Mutating a minibinder against a DUF2511 domain protein

The target is a DUF2511 domain-containing protein from the Rhizobium/Agrobacterium group.

Target sequence: MPAALLAAVCMASAADAGPVVPEAGDFRVQAIRKVQGEDNWPFLAEEGFLICAPSLGQKLVYFVPKGADGENEYPVALDSNLMSMAMVNIGRGNAFRPYANFEDLTNRLSPYITMGKRLCDQPAGTVIPESSL

Starting binder, the first baseline: LEKIIKQVADLIYLKKEIEKNLSEEEMKEFLKKYGGEEFKDVKTPKELVKKMSEEMKKFKEEFKK

Computed backbone of the complex, before any changes:
């Protein structure tokens, strides 16, 4: 048992709990874009990068808006914990399209938080181009 | 893309520091007291980490007196 497990998981150090702050190679990135007719798109930017990294067993999700000139803008935290998200995003009140209330915002963000957390199930360092299927 | 990843890493650090120092109730009160005005001039996540650490310390001292 020990010899086979040792050989099969010689990179087992990469499977530990991970640091408080992930390394650059721990990130997973997916290009996303608003599709025509999508009413629930939550961001003012119509495209950007969805980013996920594991930290202490949590899957943390961020969206990086792409500006009109194609530049990456200030990252926006996406979190189902609205207080934590509001703290991290303090001063970034113009990242989201208008919403009626916090329930509306949460409902619009939920699919992207779910997508982002599933992105962390990909191998570390994965970058998925738009429309990868 | 490297620059954005470093900025996100700084925000992850910030999230952990906030949760370490403030309860959810304290976060609510912090957001009411320190609305965006104190943070409007912050341009990068690294600057936000520094400023937020300072403001959380002042907030905790005010509430612990």
């Amino acid at each position: 048992m020990p010899a086979a497990l040792l050989a099969a998981v010689c990179m087992a150090s990469a499977a530990d709990a991970g640091p408080v702050v992930p390394e650059a190679g721990d990130f997973r990135v997916q290009a996303i874009r608003k599709v025509q007719g999508e009413d629930n798109w939550p961001f003012l930017a119509e495209e950007g990068f969805l980013i996920c990294a594991p930290s202490l067993g949590q899957k943390l999700v961020y969206f990086v808006p792409k500006g009109a000139d194609g530049e990456n803008e200030y990252p926006v935290a996406l979190d189902s914990n609205l207080m934590s998200m509001a703290m991290v995003n303090i001063g970034r009140g113009n990242a989201f399209r208008p919403y009626a209330n916090f329930e509306d915002l949460t409902n619009r963000l939920s699919p992207y938080i779910t997508m982002g957390k599933r992105l962390c199930d990909q191998p570390a360092g994965t970058v998925i181009p738009e429309s990868s299927l | 893309l490297e620059k954005i990843i470093k900025q996100v890493a700084d925000l992850i650090y910030l999230k952990k520091e906030i949760e370490k120092n403030l309860s959810e109730e304290e976060m609510k009160e912090f957001l009411k007291k320190y609305g965006g005005e104190e943070f409007k001039d912050v341009k990068t996540p690294k600057e936000l980490v520094k400023k937020m650490s300072e403001e959380m310390k002042k907030f905790k001292e005010e509430f612990k007196k």

All structures and binding effects described here come from computation rather than measurement.

1. The first mutant combines I4E, V8I, I12V and P45A. On the binder's first helix, Ile4 meets target Val64 and Asn72, Val8 sits among target Phe27, Ile51, Tyr62 and Pro75, and Ile12 touches target Pro22, Phe27, Leu60 and Tyr62. Binder Pro45 rests against target Tyr74. Predicted binding is essentially unchanged, and the baseline stays. Glu4 and Ile8 keep the same partners, while Val12 loses Phe27 and Ala45 only grazes Tyr74, so these changes seem tolerable together.

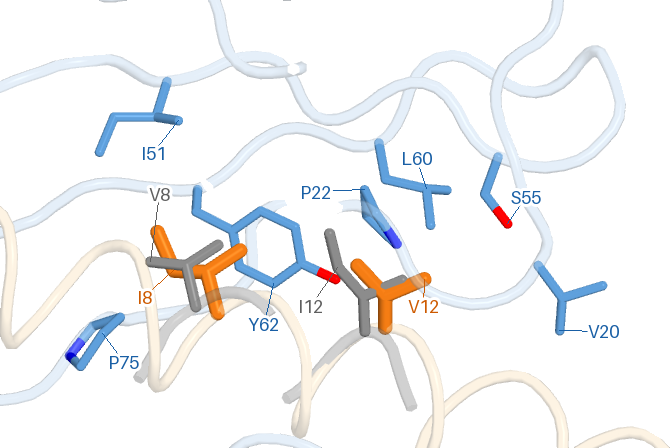
I12V and V8I near target Pro22, Ile51, Leu60 and Tyr62, with old side chains gray, new ones orange and target residues blue. Only one of the repeated predictions is pictured each time, with dashes for its possible hydrogen bonds; some don't hold up in repeat predictions, and the text doesn't count them.

2. Next come I5L and G36A. Binder Ile5 lies against target Ala24 and Phe27, while Gly36, in a binder loop, has no lasting contact. Predicted affinity hardly moves, and neither mutation is kept. Leu5 also reaches target Ile51 and Ala36 brushes target Gly91, additions apparently too small to matter.

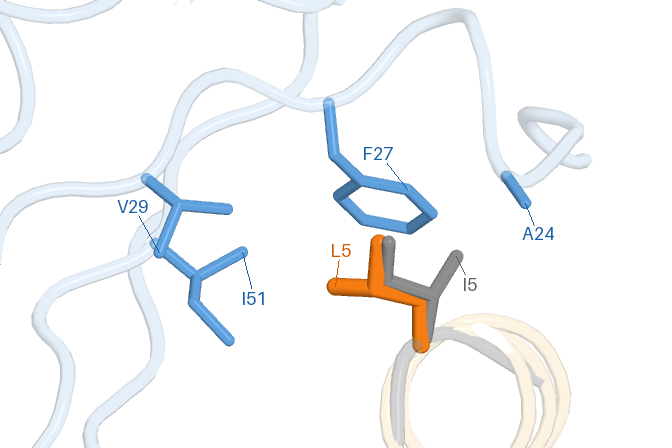
I5L beside target Ala24, Phe27, Val29 and Ile51.

3. L11H alters a first-helix leucine lodged against target Tyr62, Pro75 and Val88, and F39A removes a loop ring from target Ile90. The modelled interaction gets much weaker, so the baseline stands. The binder can no longer be placed reliably. A polar ring in a greasy site and the loss of cover over Ile90 could each be responsible.

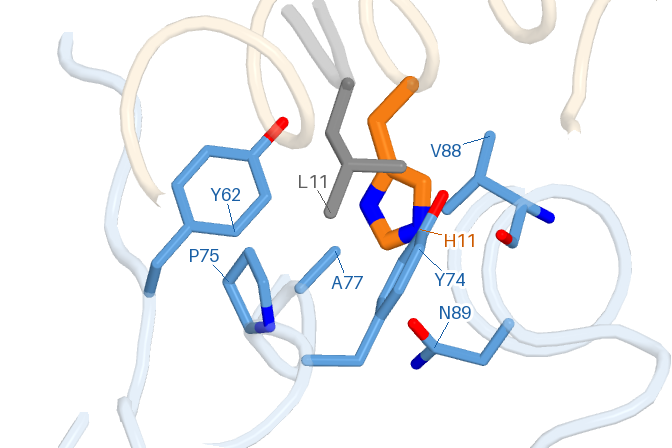
L11H among target Tyr62, Tyr74, Pro75 and Val88.

4. This mutant carries I5Q, Q7M, E19T and T44F. In the baseline, Ile5 contacts target Ala24 and Phe27, Gln7 meets target Pro75, Glu19 hydrogen-bonds to target Ser84, and Thr44 skims target Tyr74. Predicted affinity decreases sharply, and the set is dropped. Gln5 bonds to the backbone of target Pro22 and Met7 adds Tyr74, but Thr19 and Phe44 make no stable contact, and binder Ile12 loses target Phe27 and Tyr62. The new contacts probably cannot repay the looser packing and the missing Ser84 bond.

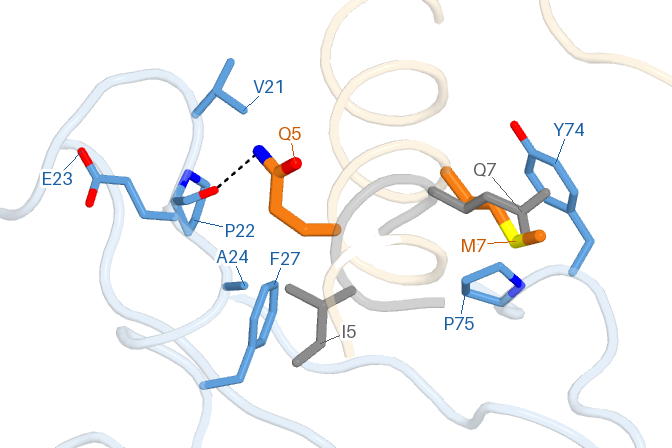
I5Q and Q7M with target Pro22, Ala24, Phe27, Tyr74 and Pro75.

5. L1M, K16I, G36A and F39Y arrive together. Binder Leu1 only just reaches target Val29, Lys16 touches target Val20 and hydrogen-bonds to target Gln58, Gly36 has no regular partner, and Phe39 covers target Ile90. Predicted binding is improved, and this becomes the baseline. Met1 lies across target Val29 and Phe49, Ile16 trades the Gln58 bond for target Leu56, Tyr39 keeps Ile90, and Ala36 makes only glancing contact. Extra hydrophobic contact toward both ends of the first helix is a plausible cause, though no mutation is isolated.

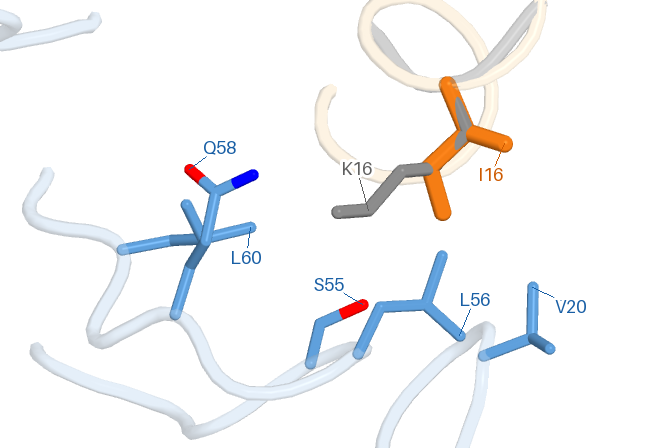
K16I near target Val20, Leu56, Gln58 and Leu60.

6. V8A, I18A, L31A and A36G all shorten binder side chains. Val8 occupies the target pocket around Phe27 and Tyr62, Ile18 meets target Met87 and Val88, Leu31 meets target Ala86 and Met87, and Ala36 grazes target Ile90 and Gly91. Predicted binding is far weaker, and the baseline is retained. No dependable binding mode emerges, presumably because hydrophobic bulk is stripped from two target patches at once.

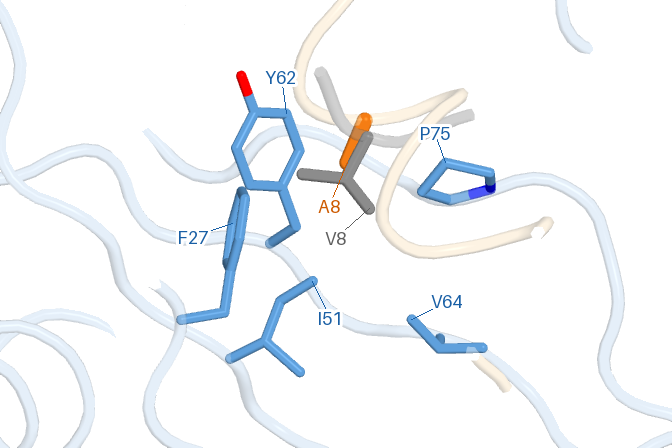
V8A amid target Phe27, Ile51, Tyr62, Val64 and Pro75.

7. Y39M replaces the loop tyrosine on target Ile90, and M56A trims a third-helix methionine at the edge of target Met87. Predicted affinity decreases, so neither is adopted. Met39 still touches Ile90, but Ala56 is out of contact and binder Met52 also loses Met87. Thinner packing around Met87 may be the cost, although the lost ring could contribute.

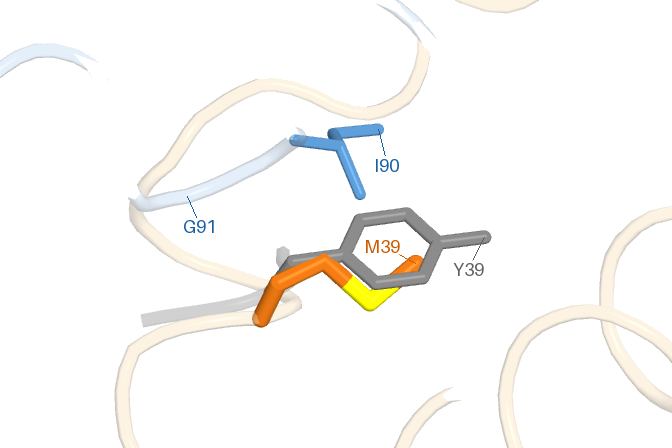
Y39M next to target Ile90 and Gly91.

8. Here the mutations are V8F, E19S, Y34W and M56L. Binder Val8 sits in its pocket, Glu19 bonds to target Ser84 close to the like-charged target Asp79, and Tyr34 and Met56 lightly touch target Ile90 and Met87, respectively. Predicted binding is greatly reduced, leaving the baseline in place. The mutant's placement is too uncertain to read contacts from. Phenylalanine may overfill a pocket that accepts valine and isoleucine, but the other mutations remain suspects.

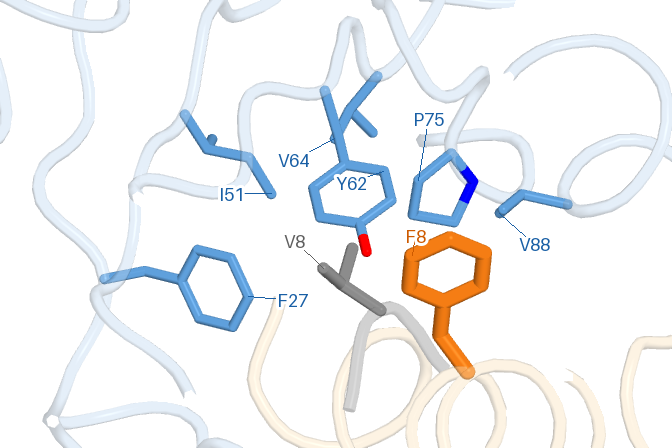
V8F with target Phe27, Ile51, Tyr62 and Pro75.

9. I4E and V8I return, joined by K28E and Y39I. Binder Ile4 contacts target Val64 and Asn72, Val8 its usual pocket, Lys28 target Met83, and Tyr39 target Ile90. The modelled interaction is about as strong as before, and the baseline does not change. All four new residues keep those partners, and Glu4 adds a hydrogen bond to Asn72. Elsewhere, binder Glu24 gains a bond to target Asn81 while binder Lys15 loses its salt bridge to target Asp79, so gains and losses may cancel.

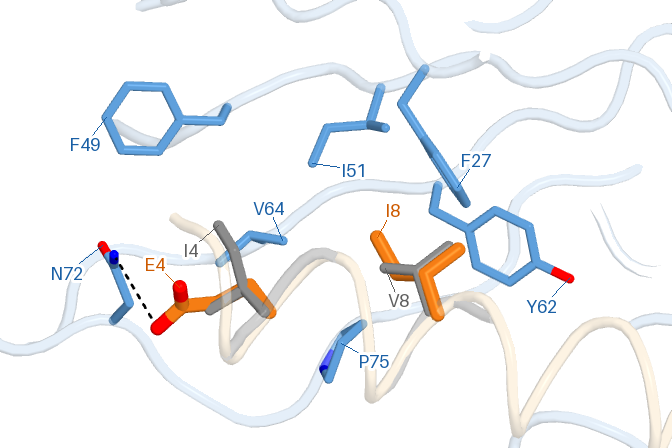
V8I and I4E alongside target Phe27, Ile51, Tyr62, Val64 and Asn72.

10. L11F is paired with M27L. Binder Leu11 fits against target Tyr62, Pro75 and Val88, and Met27, on the binder's second helix, lies against target Met83 and Met87. A large decrease in predicted affinity follows, and the pair is discarded. No well-defined complex is obtained. Both replacements are hydrophobic, which points to shape: a broad ring or a branched chain may not fit where the original did.

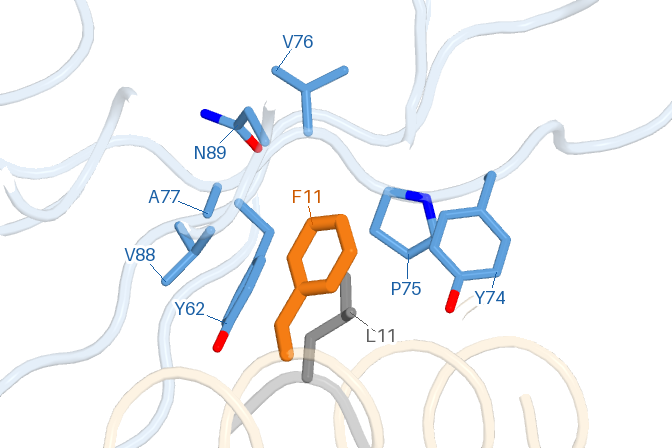
L11F near target Tyr62, Tyr74, Pro75 and Val88.

11. This mutant has I5L, K6R, G35N and S53L. Binder Ile5 touches target Ala24 and Phe27, Gly35 skims target Ile90, and Lys6 and Ser53 have no persistent target contact. The modelled interaction gets stronger, and all four pass into the baseline. Leu5 again reaches target Ile51, while the other three gain no partners. Binder Glu19 now bonds to target Asn81, and binder Leu22 and Met56 settle against target Met87. Since I5L brought no gain in mutant 2, the benefit may involve these indirect adjustments.

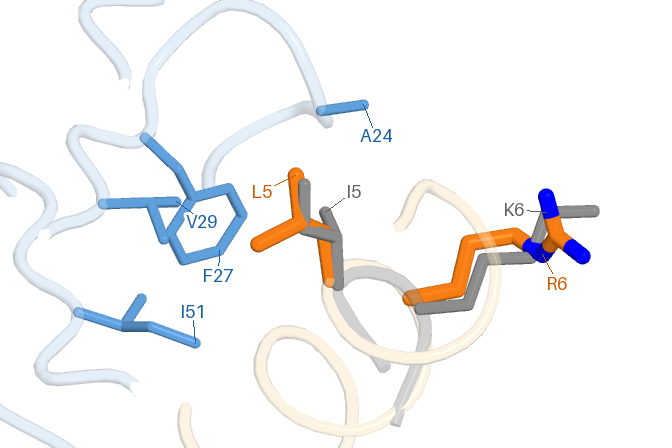
I5L and K6R with target Ala24, Phe27, Val29 and Ile51.

12. F63L and K65Q alter the binder's C-terminal end, where neither Phe63 nor Lys65 engages the target. Predicted affinity increases, making this the new baseline. Leu63 and Gln65 also stay clear of the target, so the contacts do not explain the gain.

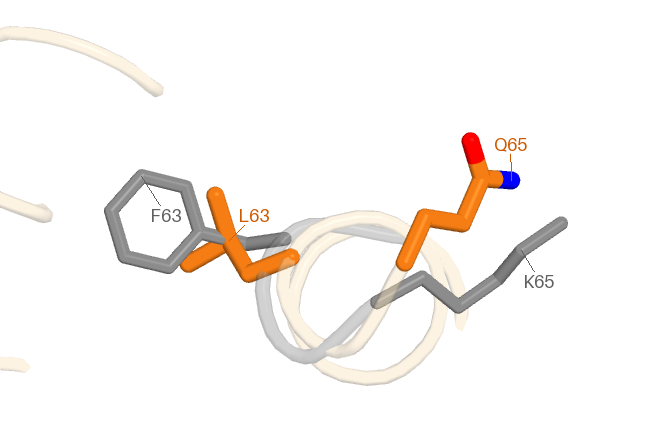
F63L and K65Q, with no target residue near enough to draw.

13. K15E reverses the charge of a first-helix lysine that touches target Leu60 and pairs with target Asp79, while A36M enlarges a loop alanine bordering target Ile90 and Gly91. Predicted binding is much weaker, and both are rejected. The binder finds no convincing position. Losing the salt bridge was tolerated in mutant 9, so likelier causes are repulsion between Glu15 and Asp79, with binder Glu19 already nearby, or crowding by Met36.

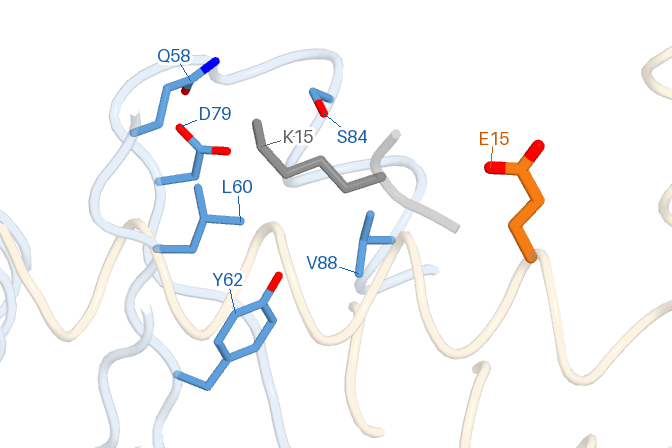
K15E, laid onto the baseline's pose, near target Leu60, Asp79 and Ser84.

14. L11Y and I16L both fall on the first helix. Leu11 contacts target Tyr62, Pro75 and Val88, and Ile16 now rests on target Pro19 and Leu56. The modelled interaction gets far weaker, and the baseline holds. Tyr11 exchanges Val88 for target Tyr74, Leu16 shifts to target Val20, and binder Val8 loses target Ile51. A ring at position 11 may displace the helix, which would agree with the histidine and phenylalanine mutants, though none was tested alone.

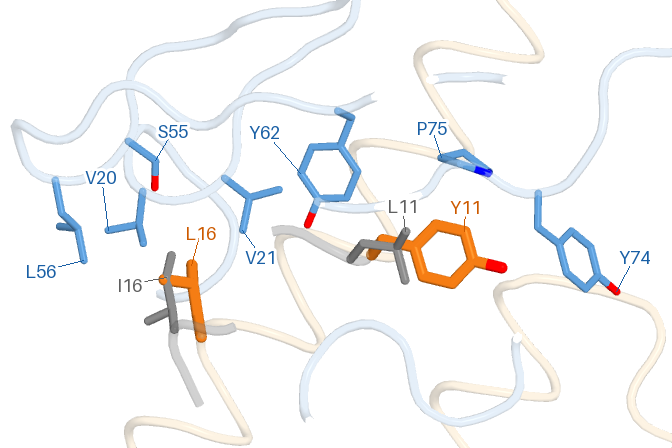
L11Y and I16L beside target Val20, Leu56, Tyr62, Tyr74 and Pro75.

15. E24Y, M27I, F30W and M56W surround the target's Met83 and Met87. Binder Glu24 touches the former, Phe30 and Met56 the latter, and Met27 both, along with target Ser84. Predicted binding is strongly reduced, so none is carried forward. Tyr24 keeps Met83 and Trp30 adds target Ile90, but Ile27 loses Ser84, Trp56 leaves the interface, and binder Glu19 loses target Asn81. The bulkier or branched side chains probably fit this target helix less closely.

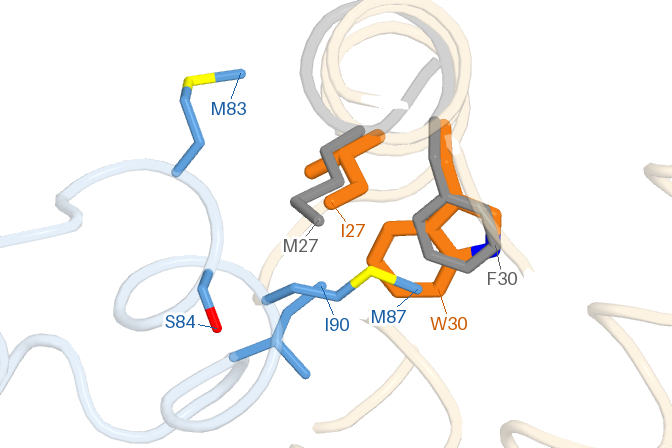
M27I and F30W against target Met83, Ser84, Met87 and Ile90.

16. M1V and M27T shorten two binder methionines, the first lying on target Val29 and Phe49, the second on target Met83, Ser84 and Met87. Predicted affinity decreases steeply, and the baseline keeps both methionines. Val1 falls out of contact, Thr27 loses Ser84, and the links from binder Lys15 and Glu19 to target Asp79 and Asn81 disappear. Short, branched side chains seem to lack the reach that one or both sites favor.

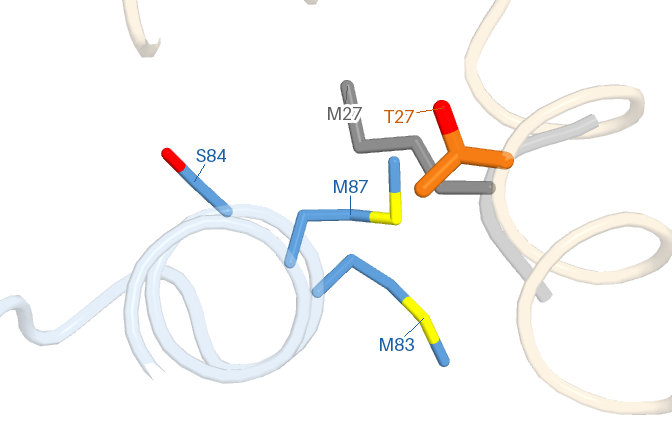
M27T by target Met83, Ser84 and Met87.

17. L14Y and K20G change the first helix, where Leu14 brushes target Val88 and Lys20 has no stable target partner. Predicted binding is far weaker, and the mutant is set aside. Tyr14 contacts target Met87 and Val88 and bonds to the Met87 backbone, yet binder Leu22 loses Met87 and binder Glu19 loses target Asn81. The tyrosine may push its neighbors away, and glycine may destabilize the helix.

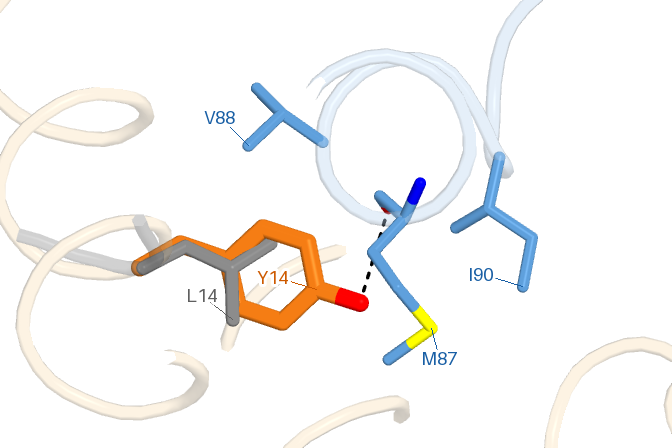
L14Y with target Met87, Val88 and Ile90.

The best design is mutant 12, whose predicted binding is much stronger than that of the start. It carries L1M, I5L, K6R, K16I, G35N, G36A, F39Y, S53L, F63L and K65Q, and its interface is modelled with confidence.

Final sequence: MEKILRQVADLIYLKIEIEKNLSEEEMKEFLKKYNAEEYKDVKTPKELVKKMLEEMKKFKEELKQ

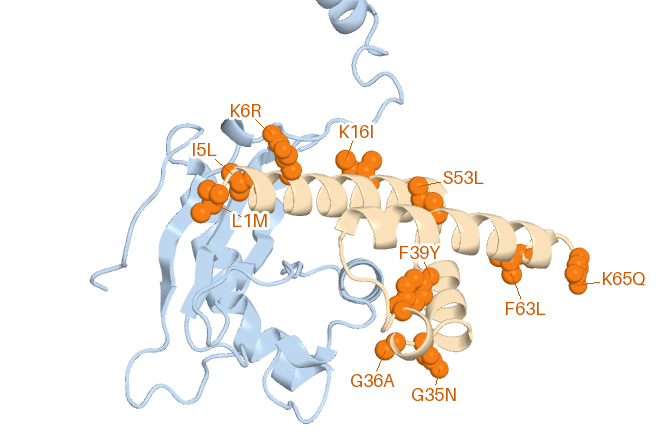
The whole final complex, with the target pale blue, the binder pale orange and side chains that differ from the start as orange spheres.

The predictions favor a first helix that presents aliphatic side chains to the target surface around Phe27, Ile51, Leu60, Tyr62 and Pro75. On the binder, that means leucine or isoleucine at 5, valine or isoleucine at 8 and 12, and leucine at 11, while position 4 also accepts glutamate. Binder Met1 and Ile16 extend this hydrophobic strip to target Phe49 and Leu56. The favored polar contacts run from binder Lys15 to target Asp79 and from binder Glu19 to target Asn81 and Ser84.

Around target Met83, Met87 and Ile90, the models prefer a close hydrophobic cover of binder Ile18, Leu22, Phe30 and Leu31, with flexible methionines at 27, 52 and 56 and a sizeable side chain such as tyrosine at 39. They disfavor rings at 11, alanine or phenylalanine at 8, an acid at 15, shorter side chains at 19 and 27, and added aromatic bulk that gains one contact at the expense of others. Because every mutant changes several residues, each of these single-position preferences remains an inference.